Tuning an antibody against a TusA family sulfurtransferase

The target was a small bacterial protein of the TusA sulfurtransferase family. The site lay across a helical surface and its neighbouring loops.

Target sequence: MSELPDAHVEWDAGRLGCGEVLVMLRSRMRRLAGGQVLKVTVRDLGAPEEMPAWCRMTRRRLLRADHPDYWIEQRQEP

The binder was an antibody Fv, numbered here sequentially along each chain.

Starting heavy and light chains: VH: EVQLVESGGGLIQPGGSLRLSCAASGFRVSHHPISWVRQAPGKGLEWVSVIRSNGSTYYADSVKGRFTISRDNSKNTLYLQMSSLRAEDTAVYYCARRFLVALMYWGQGTMVTVSS VL: DIQMTQSPFTLSASVGDRVTITCRASQSILDFLNWYQQKPGKAPKLLIYAASNLQSGVPSRFSGSESGTDFTLTISSLQPEDFATYYCQQSLSSPGTFGQGTKVEIK

Predicted complex (target, then binder):
């Protein structure tokens, strides 16, 4: 387990399902500068499968996955 | 491997009732949104209903009050209870599982014919 | 409900043609637009998700693009196996509304 970098922004998605979370993630991640980290809490039981896939689809690094918590690094510009 | 298999279709008279089943394998029905989508002969796809991982449900206006989506987690099976059936409910009924933003996994469908 | 207006309803084309199918959303759906292919007697098959992402196993001749609320599916060089009906679907909100479909036929 690596030393945790602090998240720059934290978001508790409450009881939202993954579908709603993925819609909101796009907006929330766009607010971050490249290299900044969002910690998001997603309690939906599908999140262990969906969150890594979303990160791969959008080319963002998933720094840590410890359901219900996920640390996502904003993409540097291409 | 994710698979969805629909069953329970058949010929029914108007006003009748029918229960469709969707047996899932390769995933837990409680972990992903699963929809019913129907297609009348020669027509396009029409969304019918969804049950989400948290158990909440939504219905198209055309079936609301007549159809009930449910699931049995112990049998890993989804159901569509249809009542007060009408001729316009005649269609192939598919169950489909969402992954990310799209309906990625589809069953092969079961035919429901509502005719006198 | 978000309505999806798909055009054309029918398209006649020859093998090798470049084919373009369009879909317009009645309001902003961001990039939450998916394309499906359906052959007679078969279930729909996902081709493109989130406007422009090609599903695994789908040939690279398929592509998707967006401009505002207008979305385009393009087949760069039509092949015999591409004669089918194509549907767009918005997945931003429930109900996940489909377009009415575009049947691509042999000219």
């Amino acid at each position: 387990m690596s030393e945790l970098p602090d998240a720059h922004v934290e978001w508790d998605a409450g009881r939202l399902g993954c579908g709603e979370v993925l819609v909101m993630l796009r907006s929330r991640m766009r607010r971050l500068a490249g290299g900044q980290v969002l910690k998001v809490t997603v309690r939906d039981l599908g999140a262990p499968e969906e969150m890594p896939a979303w990160c791969r689809m959008t080319r963002r690094r998933l720094l840590r996955a410890d359901h219900p918590d996920y640390w996502i690094e904003q993409r540097q510009e291409p | 491997e994710v698979q969805l298999v629909e069953s329970g279709g058949g010929l029914i008279q108007p006003g009748g009732s029918l229960r469709l089943s969707c047996a899932a394998s390769g995933f837990r029905v409680s972990h992903h949104p699963i929809s019913w989508v129907r297609q009348a002969p020669g027509k396009g796809l029409e969304w019918v209903s969804v049950i989400r991982s948290n158990g909440s449900t939504y219905y198209a206006d055309s079936v609301k009050g007549r159809f009930t989506i449910s699931r049995d987690n112990s049998k890993n099976t989804l159901y569509l209870q249809m009542s007060s059936l009408r001729a316009e409910d005649t269609a192939v009924y598919y169950c489909a599982r969402r992954f990310l933003v799209a309906l990625m996994y589809w069953g092969q469908g079961t035919m429901v014919t509502v005719s006198s | 409900d978000i309505q999806m207006t798909q055009s054309p309803f029918t398209l006649s084309a020859s093998v090798g043609d470049r084919v373009t199918i369009t879909c317009r959303a009645s309001q902003s759906i961001l990039d939450f637009l998916n394309w499906y292919q359906q052959k007679p007697g078969k279930a729909p098959k996902l081709l493109i998700y989130a406007a422009s992402n090609l599903q695994s196993g789908v040939p690279s001749r398929f592509s998707g693009s967006e401009s505002g609320t207008d979305f385009t599916l393009t087949i760069s060089s039509l092949q015999p196996e591409d004669f089918a009906t194509y549907y767009c679907q918005q997945s931003l909100s429930s109900p996940g509304t489909f377009g009415q479909g575009t049947k691509v036929e042999i000219k």

On the target, the helices supplied Gly19, Glu20, Leu22, Val23, Arg26, Glu49, Glu50, Ala53, Trp54 and Met57, and the loops supplied Arg15, Asp44, Leu45 and Gly46. Every structure and outcome that follows was predicted by a model, and none came from an experiment. Each step changed the best design so far, which we will call the parent.

Step 1. We begin with heavy Phe99 to His and heavy Leu100 to Lys. Judged against the parent, the predicted hold on the target was far looser. Phe99 had rested on target Glu49, Glu50 and Ala53, while Leu100 lay against Ala53 and Trp54 and hydrogen-bonded through its backbone to Glu50. The variant could not be placed reliably. Losing nonpolar surface was a plausible cause, though neither change could be blamed alone.

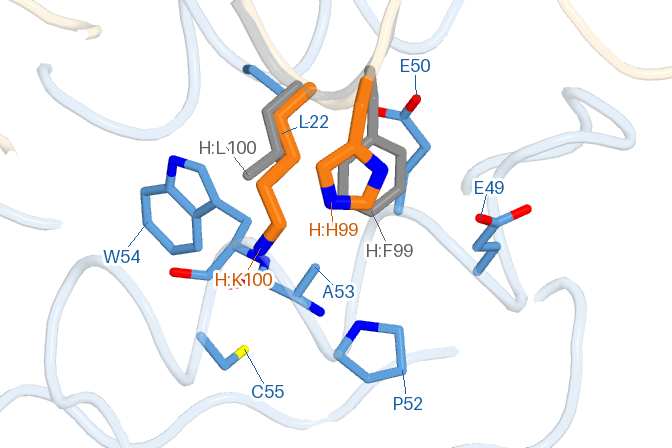
Heavy Phe99 to His and Leu100 to Lys, overlaid on the parent's pose near target Glu49, Glu50, Ala53 and Trp54, with old side chains gray, new ones orange and target residues blue. Here and below, any dashes link polar atoms that lie close in one sampled model; the text goes by what most predictions agree on, which may be fewer bonds.

Step 2. Next came heavy Ser53 to Lys, in CDR-H2, and the predicted effect on affinity was strongly detrimental. The serine had hydrogen-bonded to target Asp44. Lysine offered a complementary charge, yet no dependable pose emerged, perhaps because it was too long for the space.

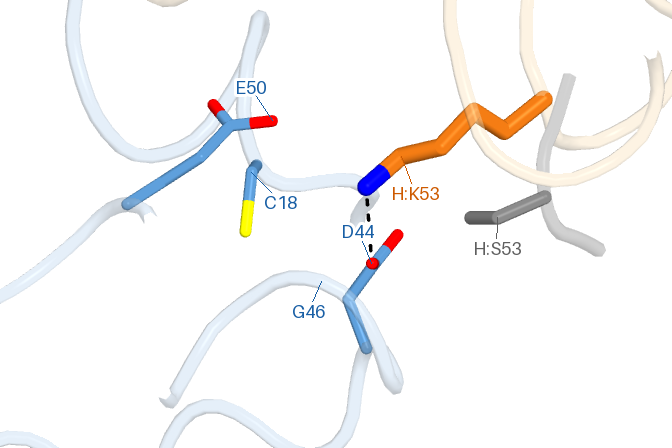
Heavy Ser53 to Lys, with target Cys18, Asp44, Gly46 and Glu50.

Step 3. With heavy His31 to Asp, in CDR-H1, the binder was expected to bind less tightly. The histidine had leaned on target Leu45, with a hydrogen bond between its backbone and that of Gly46. The variant's placement was uncertain; a short, charged side chain probably made a poor partner for leucine.

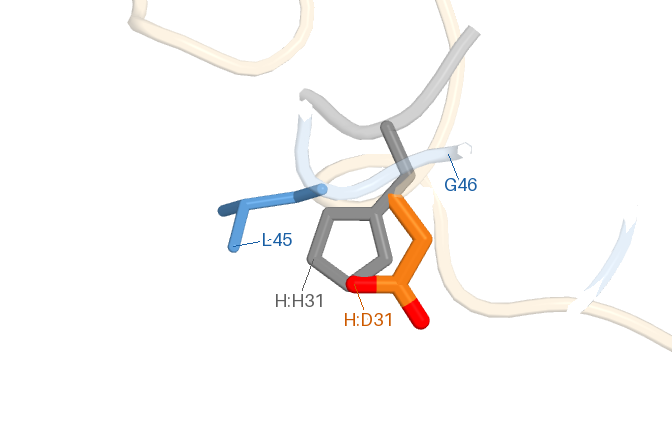
Heavy His31 to Asp, with target Leu45 and Gly46.

Step 4. For heavy Arg28 to Pro, also in CDR-H1, the computed binding was essentially unaltered. Neither residue kept up a contact with the target. A salt bridge appeared between heavy Arg98 and target Glu50, but brought no clear advantage, and the parent stayed.

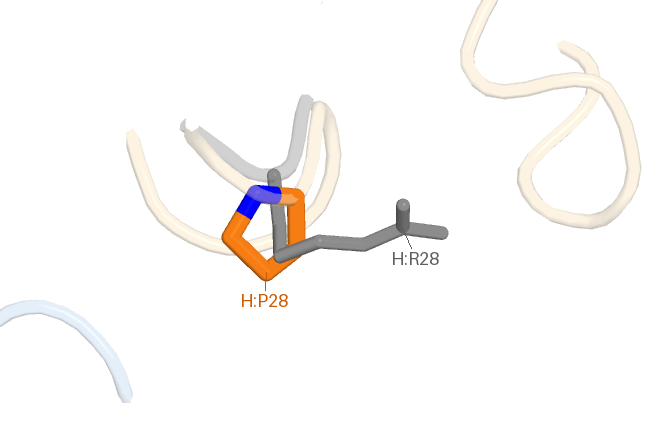
Heavy Arg28 to Pro, with no target residue near enough to show.

Step 5. Judged against the parent, heavy Ser53 to Asn gave a looser predicted hold. Both residues hydrogen-bonded to target Asp44, so the contacts did not explain the loss. Together with the lysine result, it suggested a preference for a small side chain.

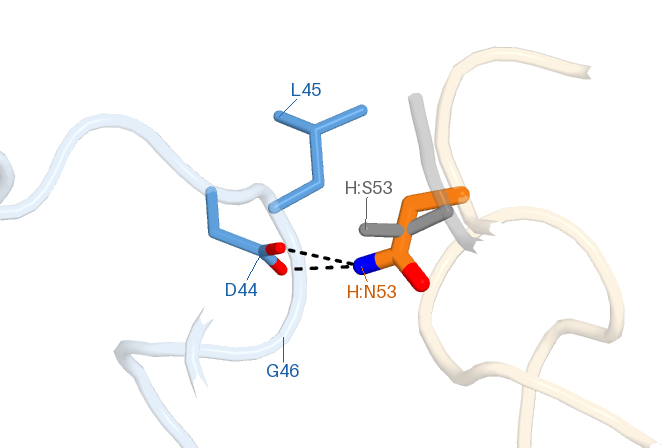
Heavy Ser53 to Asn, with target Asp44, Leu45 and Gly46.

Step 6. We turn to light Leu30 to Tyr, in CDR-L1, where the predicted effect on affinity was beneficial. Leucine had only grazed target Arg26, whereas tyrosine settled against it. An aromatic ring can stack on arginine's flat, charged end, which may have accounted for the gain. This variant became the parent.

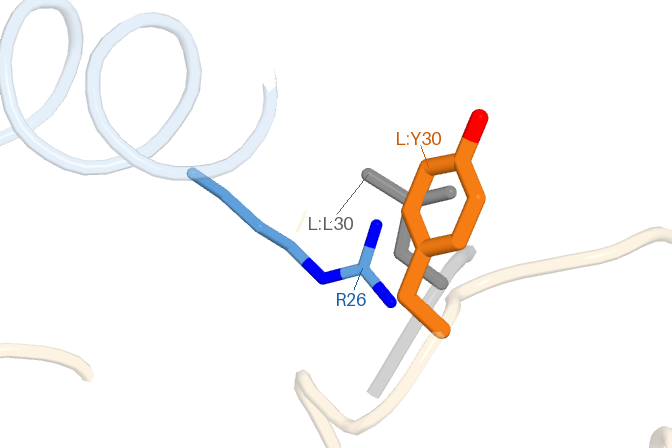
Light Leu30 to Tyr, with target Arg26.

Step 7. With heavy Arg98 to Pro, in CDR-H3, the binder was expected to bind more tightly. Arginine's salt bridge to target Glu50 gave way to a glancing contact, but other contacts appeared. Heavy Arg52 formed a salt bridge with target Glu20, heavy Val101 met target Gly19, and light Ala50 met target Met57. Proline restricts the backbone and may have held the loop in a better-fitting shape. The change was carried forward.

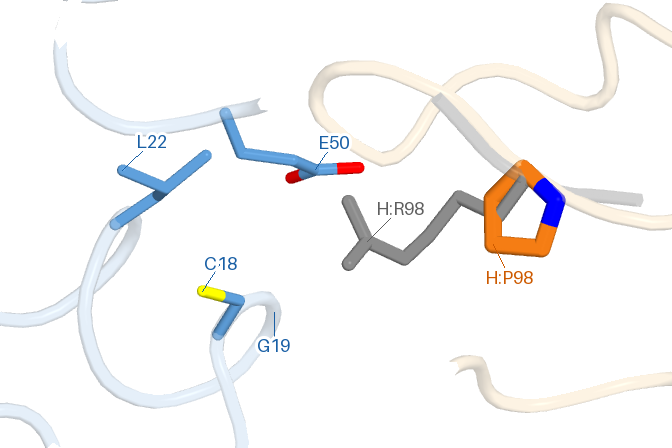
Heavy Arg98 to Pro, with target Cys18, Gly19, Leu22 and Glu50.

Step 8. For heavy His32 to Asn, in CDR-H1, the computed binding was much weaker. The histidine had hydrogen-bonded to target Glu49, and the variant had no reliable pose. Asparagine can donate hydrogen bonds too, so the ring's reach or bulk may have been what was missed.

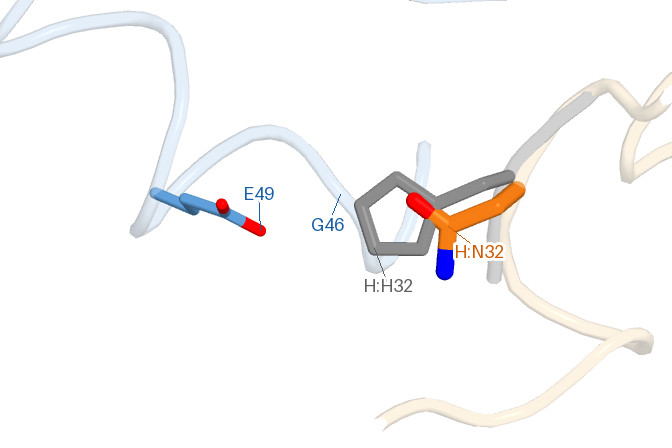
Heavy His32 to Asn, overlaid on the parent's pose near target Gly46 and Glu49.

Step 9. Judged against the parent, light Tyr30 to Gln had a looser predicted hold. Glutamine did not maintain tyrosine's contact with target Arg26, and light Leu92 lost touch with target Val23. Like leucine before it, glutamine lacked a ring, which supported the stacking interpretation.

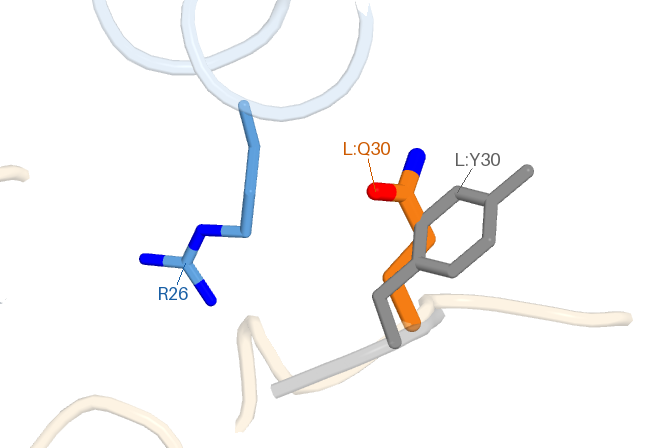
Light Tyr30 to Gln, with target Arg26.

Step 10. Nearby, for light Phe32 to Tyr, the predicted effect on affinity was strongly detrimental. Both rings lay against target Val23 and Arg26, and the new hydroxyl even added a hydrogen bond to the backbone of target Leu22. Light Leu92, however, came away from Val23. The contacts did not readily explain so large a loss; burying the hydroxyl may have cost more than its bond repaid.

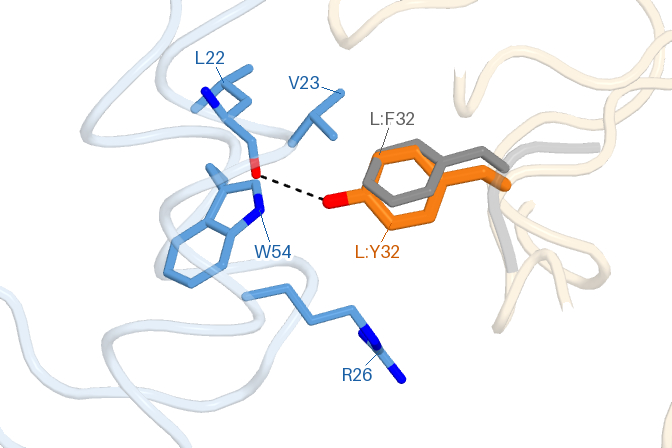
Light Phe32 to Tyr, with target Leu22, Val23, Arg26 and Trp54.

Step 11. With light Asn53 to Lys in CDR-L2 and light Leu92 to His in CDR-L3, the binder was expected to bind far less tightly. Asn53 had touched target Met57, and Leu92 target Val23. The variant found no convincing pose. Charge or polarity beside those nonpolar residues may have hurt, but the two changes were not separated.

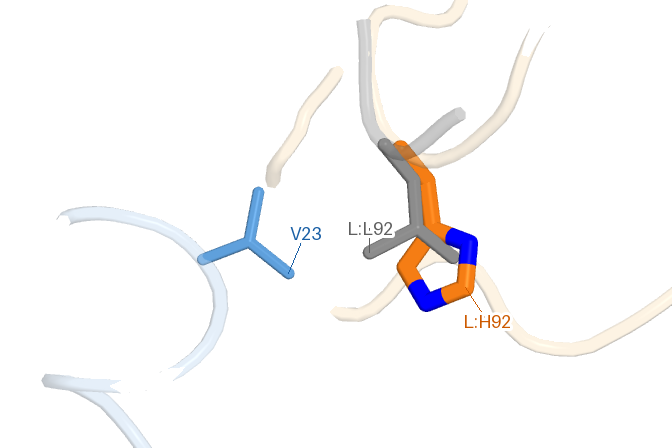
Light Leu92 to His, overlaid on the parent's pose near target Val23.

Step 12. For heavy Leu100 to Tyr, the computed binding was much weaker. Leucine had fitted against target Ala53 and Trp54, with its backbone bonded to Glu50, and tyrosine left the pose uncertain. This snug, nonpolar spot seemed ill suited to a larger residue with a polar tip.

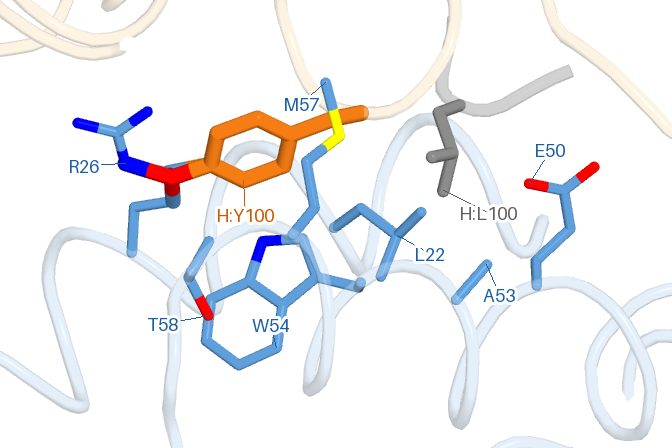
Heavy Leu100 to Tyr, with target Glu50, Ala53, Trp54 and Met57.

Step 13. Judged against the parent, light Phe32 to Tyr with light Tyr49 to Glu gave a far looser predicted hold. Phe32 had covered target Val23 and Arg26, and the framework residue Tyr49 had rested on target Met57. No trustworthy pose remained. Since Tyr32 alone had already fared badly, the glutamate's share was unknown.

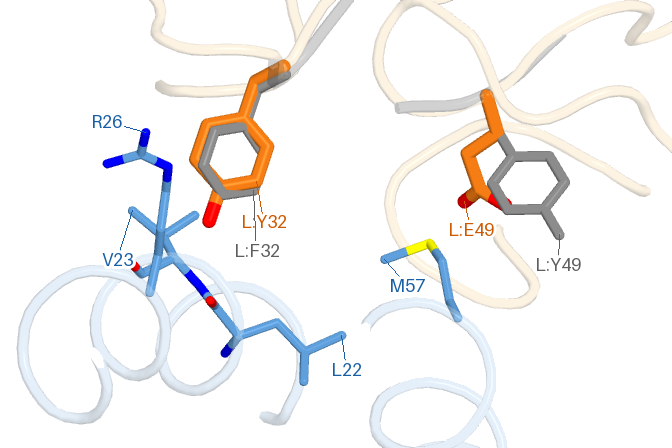
Light Phe32 to Tyr and Tyr49 to Glu, overlaid on the parent's pose near target Leu22, Val23, Arg26 and Met57.

Step 14. For heavy Val101 to Leu, in CDR-H3, together with light Asn53 to His, the predicted effect on affinity was beneficial. Valine had reached only target Gly19, while leucine extended to Leu22 and Val23 as well. His53 kept asparagine's contact with target Met57. Heavy Arg52 also packed against target Glu20, and light Leu92 left Val23. Broader nonpolar coverage was a plausible reason for the gain, although neither change was tried alone. Both entered the parent.

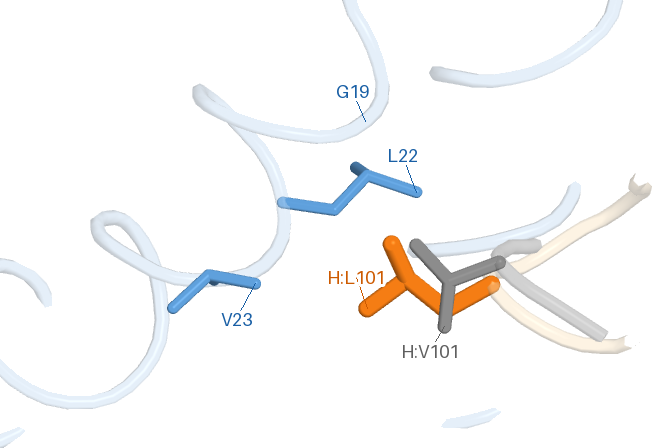
Heavy Val101 to Leu, with target Gly19, Leu22 and Val23.

Step 15. With heavy Pro98 to Thr, the binder was expected to bind far less tightly. Both residues merely brushed target Glu50, and light Asp31 actually gained a salt bridge to target Arg26, so the contacts offered no explanation. Proline had now outdone both arginine and threonine, which pointed to a role in shaping the loop.

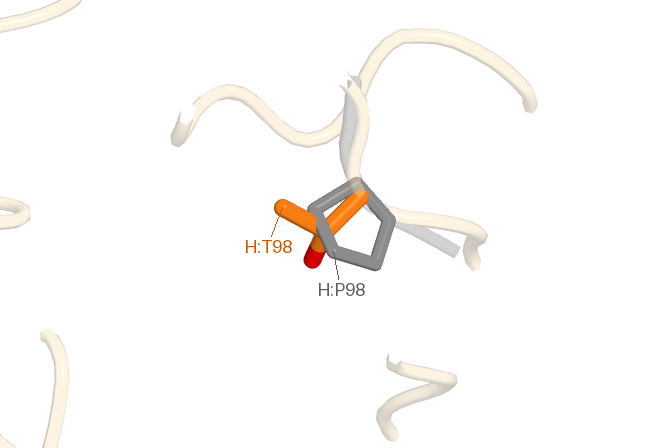
Heavy Pro98 to Thr, shown without any target residue, as none lay close enough.

Step 16. For heavy His32 to Phe with light Asp31 to Glu, the computed binding was about the same. In this parent, His32 only skimmed target Gly46 and Glu49, whereas phenylalanine pressed against both and against Glu50. Glu31 turned a faint contact with target Arg26 into a salt bridge. The added contacts brought no clear net gain, and neither change was kept.

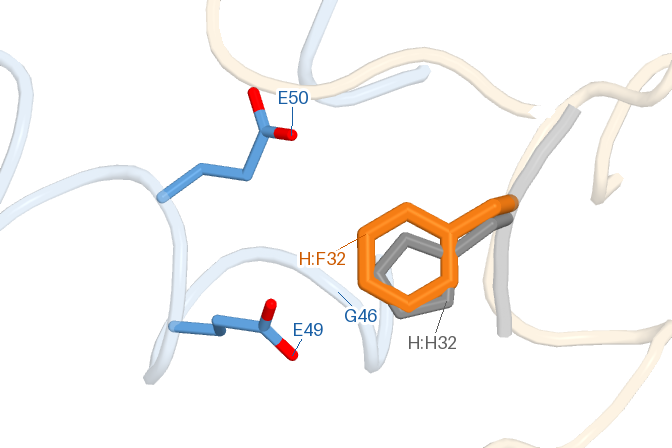
Heavy His32 to Phe, with target Gly46, Glu49 and Glu50.

Step 17. Judged against the parent, heavy Arg52 to His with heavy Ser53 to Asp had a looser predicted hold. Histidine lost arginine's packing and salt bridge with target Glu20, and aspartate replaced serine's hydrogen bond with a negative charge right beside target Asp44. Either could have hurt, and a new salt bridge from light Asp31 to target Arg26 did not make up the difference.

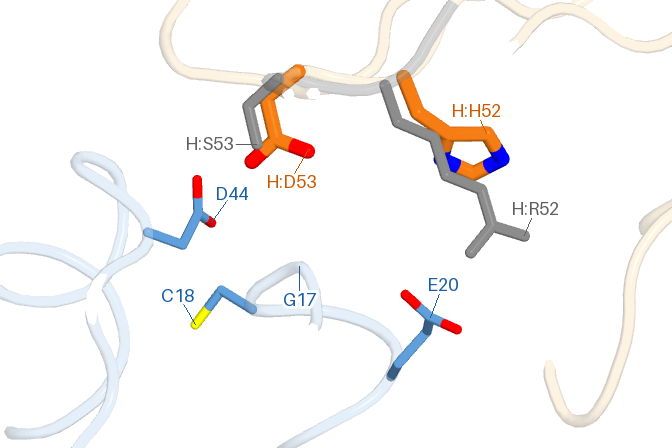
Heavy Arg52 to His and Ser53 to Asp, with target Gly17, Cys18, Glu20 and Asp44.

The best design overall was therefore the one from step 14, carrying light Tyr30 and His53 and heavy Pro98 and Leu101. It had a confidently modelled interface and was predicted to bind far more tightly than the start.

Final heavy and light chains: VH: EVQLVESGGGLIQPGGSLRLSCAASGFRVSHHPISWVRQAPGKGLEWVSVIRSNGSTYYADSVKGRFTISRDNSKNTLYLQMSSLRAEDTAVYYCARPFLLALMYWGQGTMVTVSS VL: DIQMTQSPFTLSASVGDRVTITCRASQSIYDFLNWYQQKPGKAPKLLIYAASHLQSGVPSRFSGSESGTDFTLTISSLQPEDFATYYCQQSLSSPGTFGQGTKVEIK

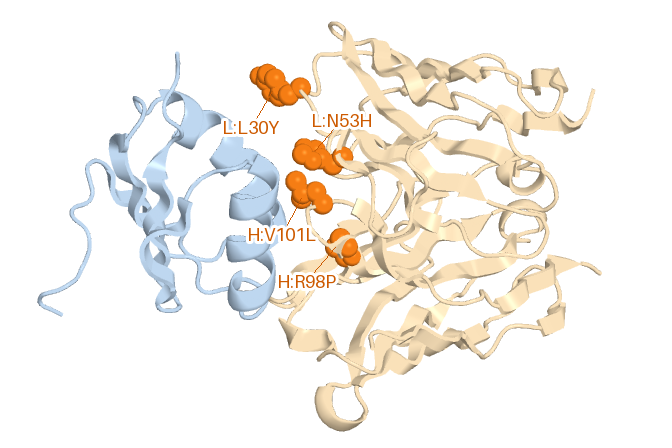
The final complex, with the target pale blue, the binder pale orange and the side chains that differ from the start as orange spheres.

So what did this target want? The predictions favored a nonpolar CDR-H3 on its helices: heavy Phe99 over target Glu49, Glu50 and Ala53, heavy Leu100 against Ala53 and Trp54, and heavy Leu101 across Gly19, Leu22 and Val23, apparently supported by proline at heavy 98. They favored aromatic rings at light 30 and 32 around target Arg26, with phenylalanine at 32, while uncharged light Tyr49, Ala50 and His53 bordered target Met57.

Among the target's acids and loops, the favored design paired heavy Arg52 with Glu20, heavy Arg97 with Glu49 and the small heavy Ser53 with Asp44. It set heavy His31 against target Leu45 and Gly46 and kept a ring at heavy 32.

The predictions argued against larger or acidic residues at heavy 53, tyrosine at heavy 100 or light 32, and new charges against the nonpolar patches. They also cautioned against judging a design by an extra hydrogen bond or salt bridge, which repeatedly appeared without any predicted gain.